# Substitutions in a nanobody against a peptidoglycan binding-like domain

The target is a peptidoglycan binding-like domain-containing protein from Micromonosporaceae.

Target sequence: MVASGSVQLVGSGPASAATPTCVKSVTYQGALVPAASTNSVDCNMVRGNVSDGVARLQDTMNDCYPGTLRAVGVYPLIVDGNFGGNTQKALIEVQKVARTSADGVYGPNTRKAMLHVDPDYGDPCRRVS

Starting nanobody, numbered sequentially along the chain: QVQLQESGGGLVQPGGSLRLSCAASGSISDITFAGWYRQTPGNQRELVATISGRGRTYYADSLKGRFTISRENAENTVYLQMNSLKPEDTAIYYCKYHVQINPARYAEYWGQGTQVTVSS

The two are predicted to dock like this:
């Protein structure tokens, strides 16, 4: 009957549905995780971003994926908060190992798939939800 | 086929110091974290301190300021310097290495433990 999934009801502007940029690090479920300015961990990072959230990602990949990064010649990443080509290359390989879409874009699916640093737990590299 | 050997444990009086060492046999690379854990009778093994492959350190809150974890540049030996020891620090201390064997796999290696006894 009605194609209620019709995009014309929501199709004008994506602004209210946009995933915010991760810009900092927070403690989330005990682990250090990139987050938006609102402390939401539902955020993304892409090549060109510059932030403490990118630095968190760089640190985490260095700490929890040294062999992954070494295999493609980018270990260690410089932890400068600058999402450049080496950070993108590293993230693509981490996404492959974590078995999620290897698109070089950090987002909520990548957060859930990859390991994060948990400094106060017996497994210092573990997943979060 | 990596094996870890702890040493440096023993009997010490309250207020004393000990330095634990954990030597790895063979070559270890791609360390995500190494650490020290301890187990007291009747309790589960608990985290004492960890050090990442790049030297970042973490300590259990109750041990802040008394214990220092460090690693040699070669990454084959991890140390725990324990100062101002108290009777409640009496435990078997274990070292662990957590490593990425290849891009897709991790392993952890545990030592056999070294006894630390703090008694007057």
């Amino acid at each position: 009957m009605v194609a209620s999934g019709s995009v014309q009801l929501v199709g004008s502007g994506p602004a209210s549905a946009a995933t915010p940029t991760c810009v900092k690090s927070v403690t989330y479920q005990g682990a250090l995780v990139p987050a938006a300015s609102t402390n939401s961990v539902d955020c993304n990072m892409v090549r060109g971003n510059v932030s403490d959230g990118v630095a968190r990602l760089q640190d985490t990949m260095n700490d929890c994926y040294p062999g992954t990064l070494r295999a493609v010649g980018v270990y260690p990443l410089i932890v400068d908060g600058n999402f450049g080509g080496n950070t993108q290359k590293a993230l693509i390989e981490v996404q492959k190992v974590a078995r999620t879409s290897a698109d070089g874009v950090y987002g909520p699916n990548t957060r859930k798939a990859m390991l994060h640093v948990d400094p106060d737990y017996g497994d210092p590299c573990r997943r979060v939800s | 086929q990596v094996q870890l050997q702890e040493s440096g444990g023993g009997l010490v009086q309250p207020g004393g110091s000990l330095r634990l060492s954990c030597a790895a046999s063979g070559s270890i690379s791609d360390i995500t974290f190494a650490g020290w854990y301890r187990q007291t009778p009747g309790n589960q093994r608990e985290l004492v301190a960890t050090i990442s492959g790049r030297g970042r350190t973490y300590y259990a809150d109750s041990l802040k300021g008394r214990f220092t974890i460090s690693r040699e540049n070669a990454e084959n030996t991890v140390y725990l310097q324990m100062n101002s020891l108290k009777p409640e620090d009496t435990a078997i201390y274990y070292c662990k290495y957590h490593v990425q064997i290849n891009p897709a796999r991790y392993a952890e290696y545990w030592g056999q433990g070294t006894q630390v006894t703090v008694s007057s």

All structures and outcomes here are computed predictions rather than laboratory measurements.

## Round 1: p.Asp30Glu

The binder's Asp30, in CDR1, lies against target Pro66 and Gly67 and forms a salt bridge with target Arg70. With glutamate there, the nanobody is a far poorer predicted binder and cannot be placed reliably. Since the charge is unchanged, the extra length is the likely problem.

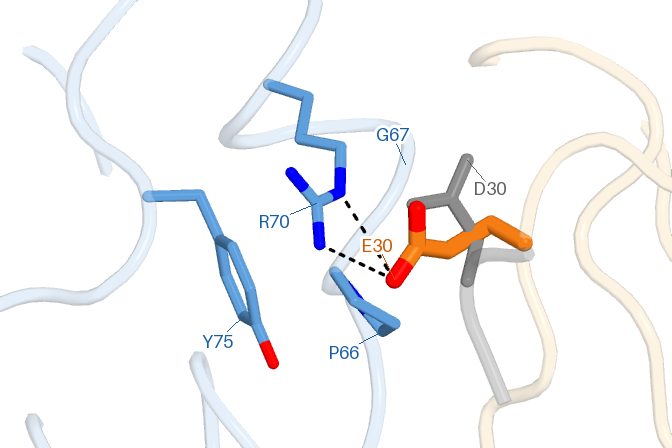
The p.Asp30Glu site beside target Pro66, Gly67 and Arg70, with the old side chain gray, the new one orange and target residues blue. Only one of the repeated predictions is pictured each time, with dashes for its possible hydrogen bonds; the text follows the consensus of the predictions, so the two can differ.

## Round 2: p.Arg54Ile + p.Gln100Ile

Binder Arg54, in CDR2, touches target Asn62 and Tyr75, while Gln100, in CDR3, hydrogen-bonds to target Gly67 and Thr68. The modelled interaction gets much weaker, and no dependable pose emerges. Isoleucine side chains cannot form hydrogen bonds, which may contribute.

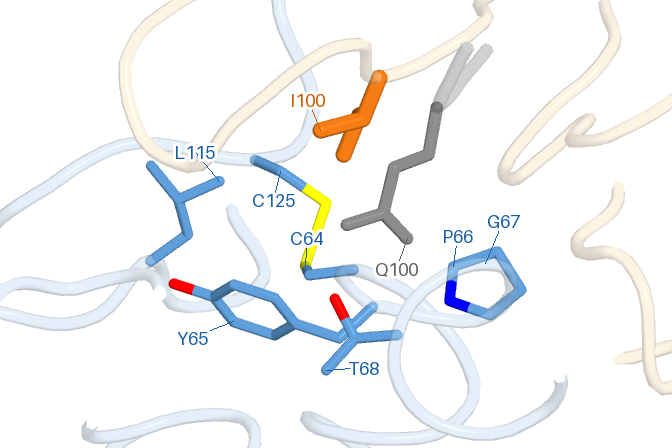
The p.Gln100Ile site beside target Tyr65, Gly67 and Thr68.

## Round 3: p.Asp30Asn

Binder Asp30, the partner of target Arg70, becomes a neutral amide of similar size. This is predicted to stabilize the complex and is carried forward.

Asn30 stays against target Pro66 and Gly67 and hydrogen-bonds to Arg70. Elsewhere, the salt bridge to target Asp63 passes from binder Arg56 to Arg54. Together with round 1, this suggests that size matters more than negative charge here.

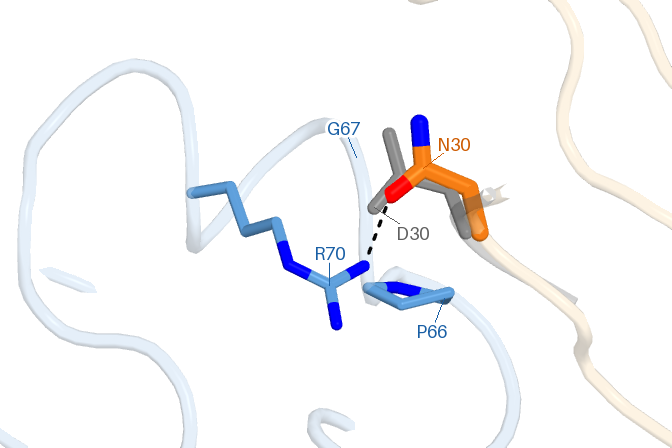
The p.Asp30Asn site with target Pro66, Gly67 and Arg70.

## Round 4: p.Phe33Val + p.Arg54His + p.Tyr58Leu + p.Ala104Thr

Binder Phe33 covers target Asp63, Val117, Pro124 and Cys125, and Arg54 pairs with target Asp59 and Asp63. Tyr58 touches target Pro119, while Ala104 grazes target Val97. The variant is expected to be a weaker binder.

Val33 reaches only Pro124, His54 makes hydrogen bonds in place of salt bridges, and the other sites keep their contacts. Reduced packing or lost charge pairing could be responsible.

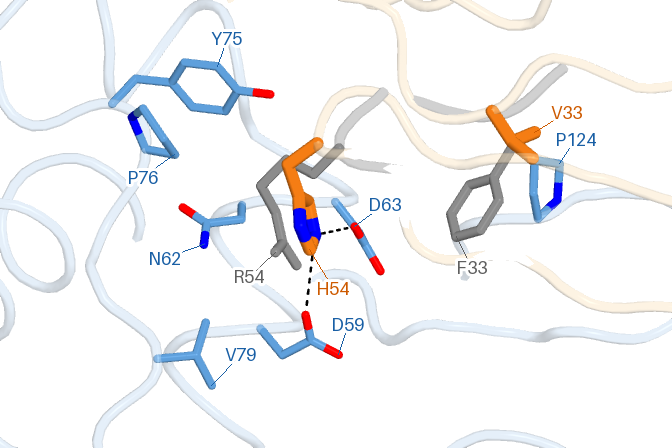
The p.Arg54His + p.Phe33Val sites with target Asp59, Asp63 and Pro124.

## Round 5: p.Ile31Ala + p.Thr32Val + p.Phe33Leu + p.Arg54Thr

Binder Thr32 rests on target Asp63, Cys64, Pro66 and Cys125. Binder Phe33 and Arg54 also engage Asp63, which Ile31 only brushes. By the model, this combination is much less likely to bind.

Ala31 stays peripheral and Thr54 hydrogen-bonds to Asp63, but Val32 loses Asp63 and Cys125, and Leu33 retains only target Pro124. Poorer CDR1 packing is a plausible cause.

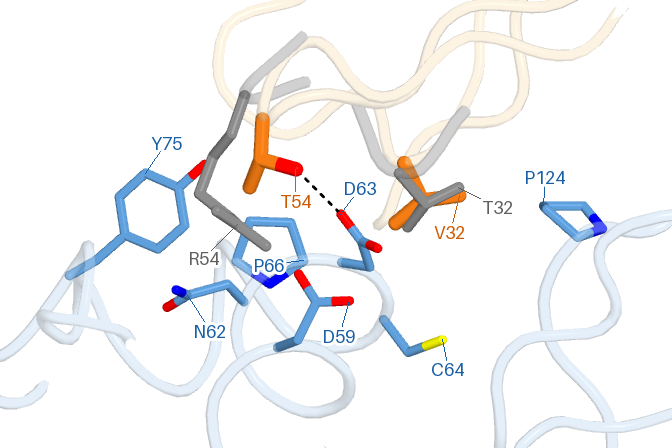
The p.Arg54Thr + p.Thr32Val sites near target Asn62, Asp63, Cys64 and Pro66.

## Round 6: p.Phe33Val + p.His98Phe

Binder Phe33 and His98, the latter in CDR3, both lean on target Pro124. Replacing them is predicted to destabilize the complex greatly, leaving the pose uncertain. A phenyl ring at 98 apparently cannot make up for the one removed at 33, though either substitution could be harmful.

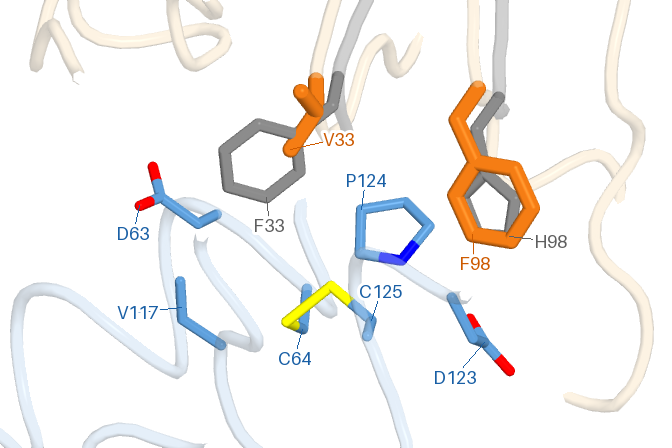
The p.Phe33Val + p.His98Phe sites near target Val117, Pro124 and Cys125.

## Round 7: p.Tyr58Phe + p.Pro103Leu

Tyr58 in CDR2 contacts target Pro119, and Pro103 in CDR3 contacts target Val97. The variant is a better predicted binder and becomes the best design so far.

Phe58 adds target Leu32 and Val117, and Leu103 adds target Thr68. Binder Arg54 loses its salt bridges as binder Arg56 regains target Asp63. Broader nonpolar packing may explain the gain, but neither substitution is tested alone.

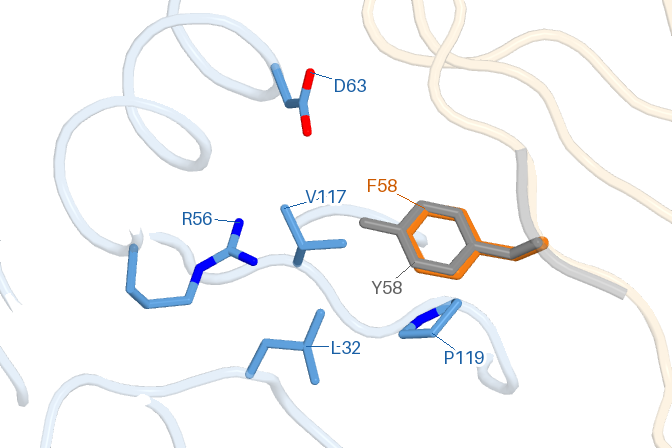
The p.Tyr58Phe site with target Leu32, Val117 and Pro119.

## Round 8: p.Arg54Val + p.Phe58Ala + p.Lys96Met + p.Gln100Trp

Binder Arg54 touches target Asn62, Tyr75 and Pro76, and Phe58 covers the patch around target Val117. Lys96 and Gln100 hydrogen-bond to the target backbone, at Gly122 and at Gly67 and Thr68 respectively. The modelled interaction becomes far weaker.

With no trustworthy pose, the cause is unclear, although the changes remove both a packing ring and polar groups suited to the backbone.

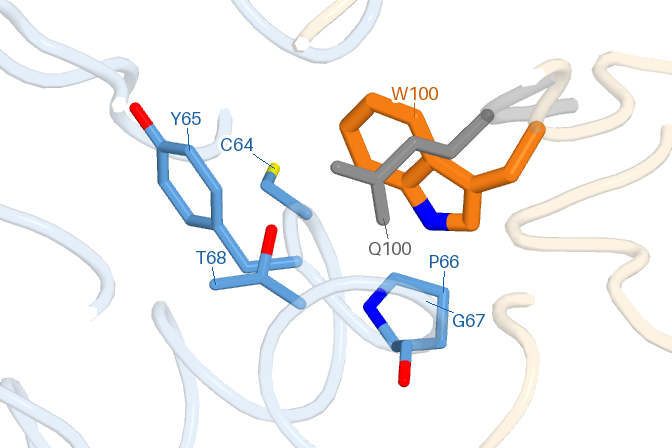
The p.Gln100Trp site, overlaid on the earlier design's pose, near target Tyr65, Gly67 and Thr68.

## Round 9: p.Asn30Ile + p.Phe58Val

Binder Asn30 hydrogen-bonds to target Arg70, and Phe58 spans target Leu32, Val117 and Pro119. The result is expected to be a much weaker binder. Ile30 touches Arg70 without that bond, and Val58 scarcely reaches Pro119. Either loss could matter.

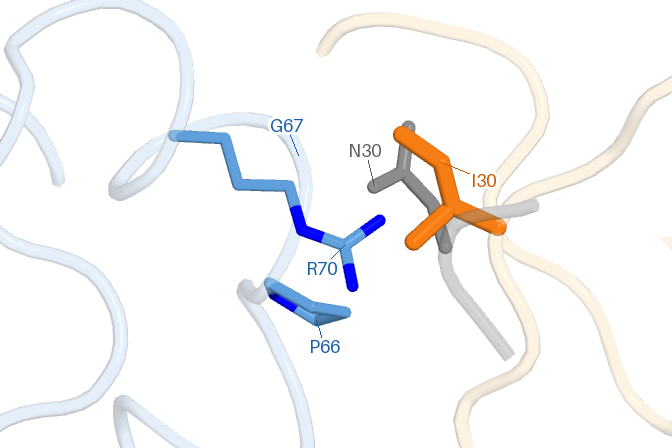
The p.Asn30Ile site beside target Pro66, Gly67 and Arg70.

## Round 10: p.Arg54Thr + p.Gln100Glu + p.Leu103Pro + p.Ala104Gly

Binder Arg54 lies on target Asn62, Tyr75 and Pro76, and Gln100 bonds to target Gly67 and Thr68. Leu103 touches target Thr68 and Val97, while Ala104 has no lasting contact. The modelled interaction gets stronger, and all four substitutions are carried forward.

Thr54 keeps Asn62 and Tyr75, Glu100 preserves the hydrogen bonds, and Pro103 and Gly104 skim the surface. Binder Tyr106 gains packing against target Cys64. Glutamate may accept backbone hydrogen bonds more strongly than glutamine, but its contribution is not isolated.

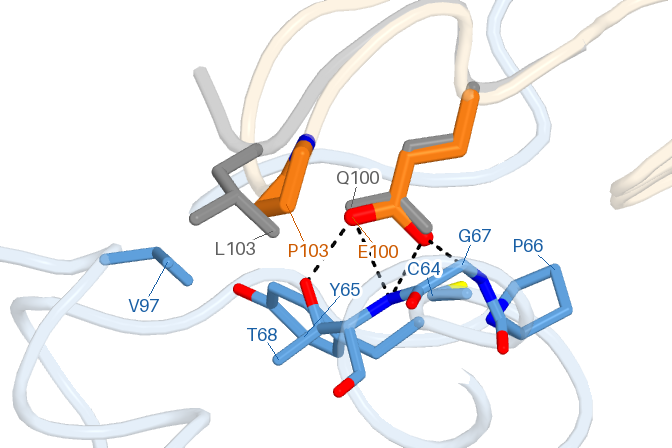
The p.Gln100Glu + p.Leu103Pro sites with target Gly67, Thr68 and Val97.

## Round 11: p.Gly53Tyr + p.Phe58Met

In CDR2, Gly53 grazes target Tyr75, and Phe58 sits on target Val117 and Pro119. This pair gives a far poorer predicted binder.

Tyr53 finds no stable partner, Met58 loses Val117, and binder Thr54 leaves Tyr75. Added bulk may disturb the loop, or flexible methionine may cover the patch less well than a ring.

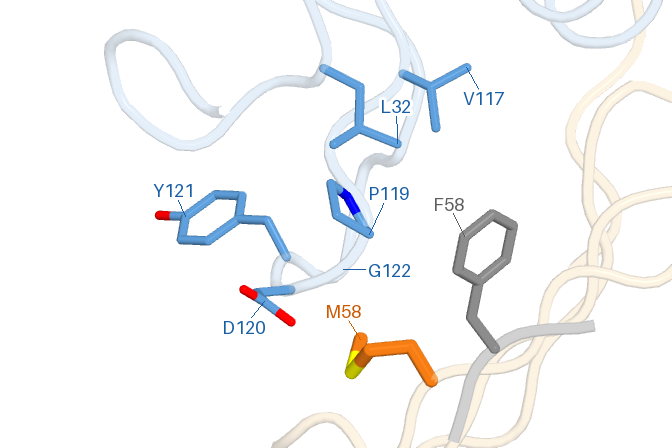
The p.Phe58Met site near target Val117 and Pro119.

## Round 12: p.Thr32Glu + p.Thr54Arg + p.Arg56Gly + p.His98Asn

Binder Arg56 forms salt bridges with target Asp59 and Asp63. Binder Thr32 also touches Asp63, Thr54 meets target Asn62 and Tyr75, and His98 meets target Pro124. The changes are predicted to destabilize the complex severely.

The pose shifts. Arg54 keeps threonine's partners, but Gly56 loses contact, Asn98 leaves Pro124, and Glu32 approaches target Asp123. Removing salt bridges and adding an acid probably suits this acidic surface badly.

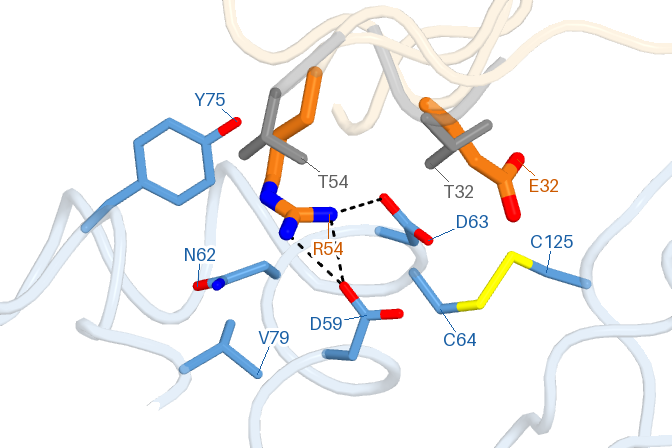
The p.Thr54Arg + p.Thr32Glu sites with target Asn62, Asp63, Tyr75 and Cys125.

## Round 13: p.Asn30Gln + p.Ile31Met + p.Ser52Arg + p.Lys96Asn

Binder Asn30, Ser52 and Lys96 hydrogen-bond to target Arg70, Asp63 and Gly122 respectively, while Ile31 brushes target Pro66. The model makes this variant far less likely to bind.

The nanobody moves, Met31 remains peripheral, and Gln30 and Asn96 lack the old bonds. Arg52 gains a salt bridge with Asp63, but binder Thr32 and Phe33 leave that residue, perhaps displaced by the long arginine.

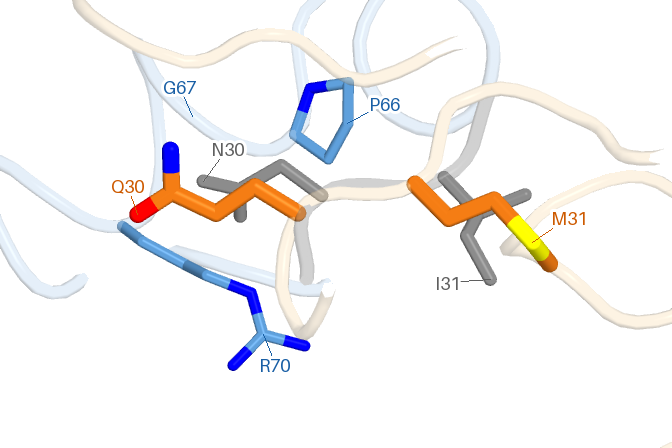
The p.Asn30Gln + p.Ile31Met sites beside target Pro66, Gly67 and Arg70.

## Round 14: p.Phe58Met + p.Glu100Asn

Binder Phe58 covers target Val117 and Pro119, and Glu100 bonds to target Gly67 and Thr68. The variant is expected to be a far weaker binder, and its placement is unresolved. Asparagine may be too short for those bonds, while methionine again removes the ring.

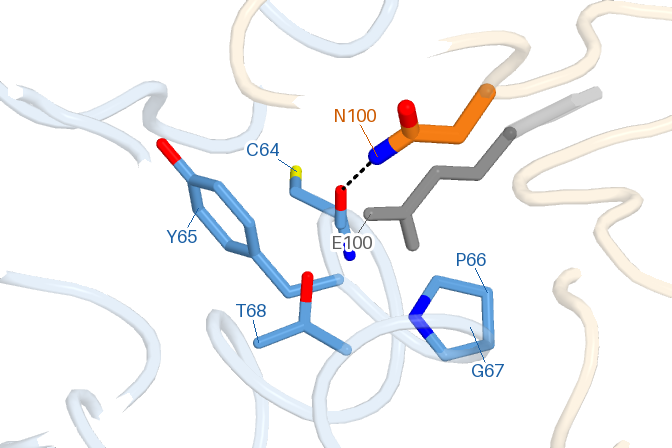
The p.Glu100Asn site near target Tyr65, Gly67 and Thr68.

## Round 15: p.Thr32Ser + p.Phe33Gln + p.Phe58Leu + p.Glu100Ile

Binder Thr32 and Phe33 share target Asp63 and Cys125, Phe58 meets target Val117 and Pro119, and Glu100 engages target Gly67 and Thr68. The modelled interaction weakens sharply, with no reliable pose. Losing aromatic surface and a hydrogen-bond acceptor together is a likely reason.

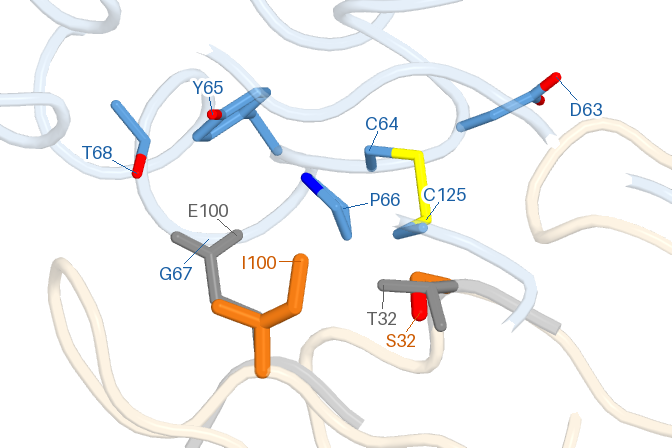
The p.Glu100Ile + p.Thr32Ser sites, overlaid on the earlier design's pose, with target Asp63, Gly67, Thr68 and Cys125.

## The final design and what the target wants

The best design overall comes from round 10. It carries p.Asp30Asn + p.Arg54Thr + p.Tyr58Phe + p.Gln100Glu + p.Ala104Gly, with position 103 back to proline. It is a far better predicted binder than the start, with a confidently modelled interface.

Final sequence: QVQLQESGGGLVQPGGSLRLSCAASGSISNITFAGWYRQTPGNQRELVATISGTGRTFYADSLKGRFTISRENAENTVYLQMNSLKPEDTAIYYCKYHVEINPGRYAEYWGQGTQVTVSS

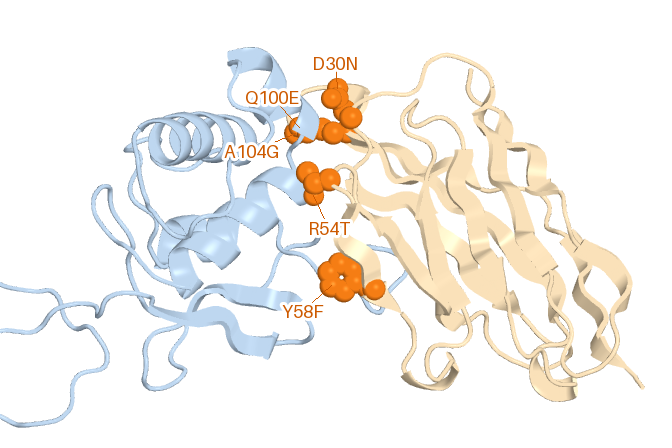
The final complex, with the target pale blue, the binder pale orange and side chains that differ from the start as orange spheres.

The predictions favor phenylalanine at binder positions 33 and 58, covering target Val117, Pro119 and Pro124, with Thr32 and His98 adding packing. They favor a short, neutral amide at 30 for target Arg70, and glutamate or glutamine at 100 for the backbone of target Gly67 and Thr68. Binder Ser52 and Arg56 serve the acidic patch at target Asp59 and Asp63, while binder Lys96 and Tyr106 bond to the target backbone. Position 54 does not appear to need a positive charge.

The predictions argue against lengthening residue 30, replacing either phenylalanine with a nonaromatic residue, making 100 hydrophobic, placing an acid at 32, or adding bulk at 52 or 53. Only position 30 is varied alone, so the other preferences are inferred from contacts and combined substitutions.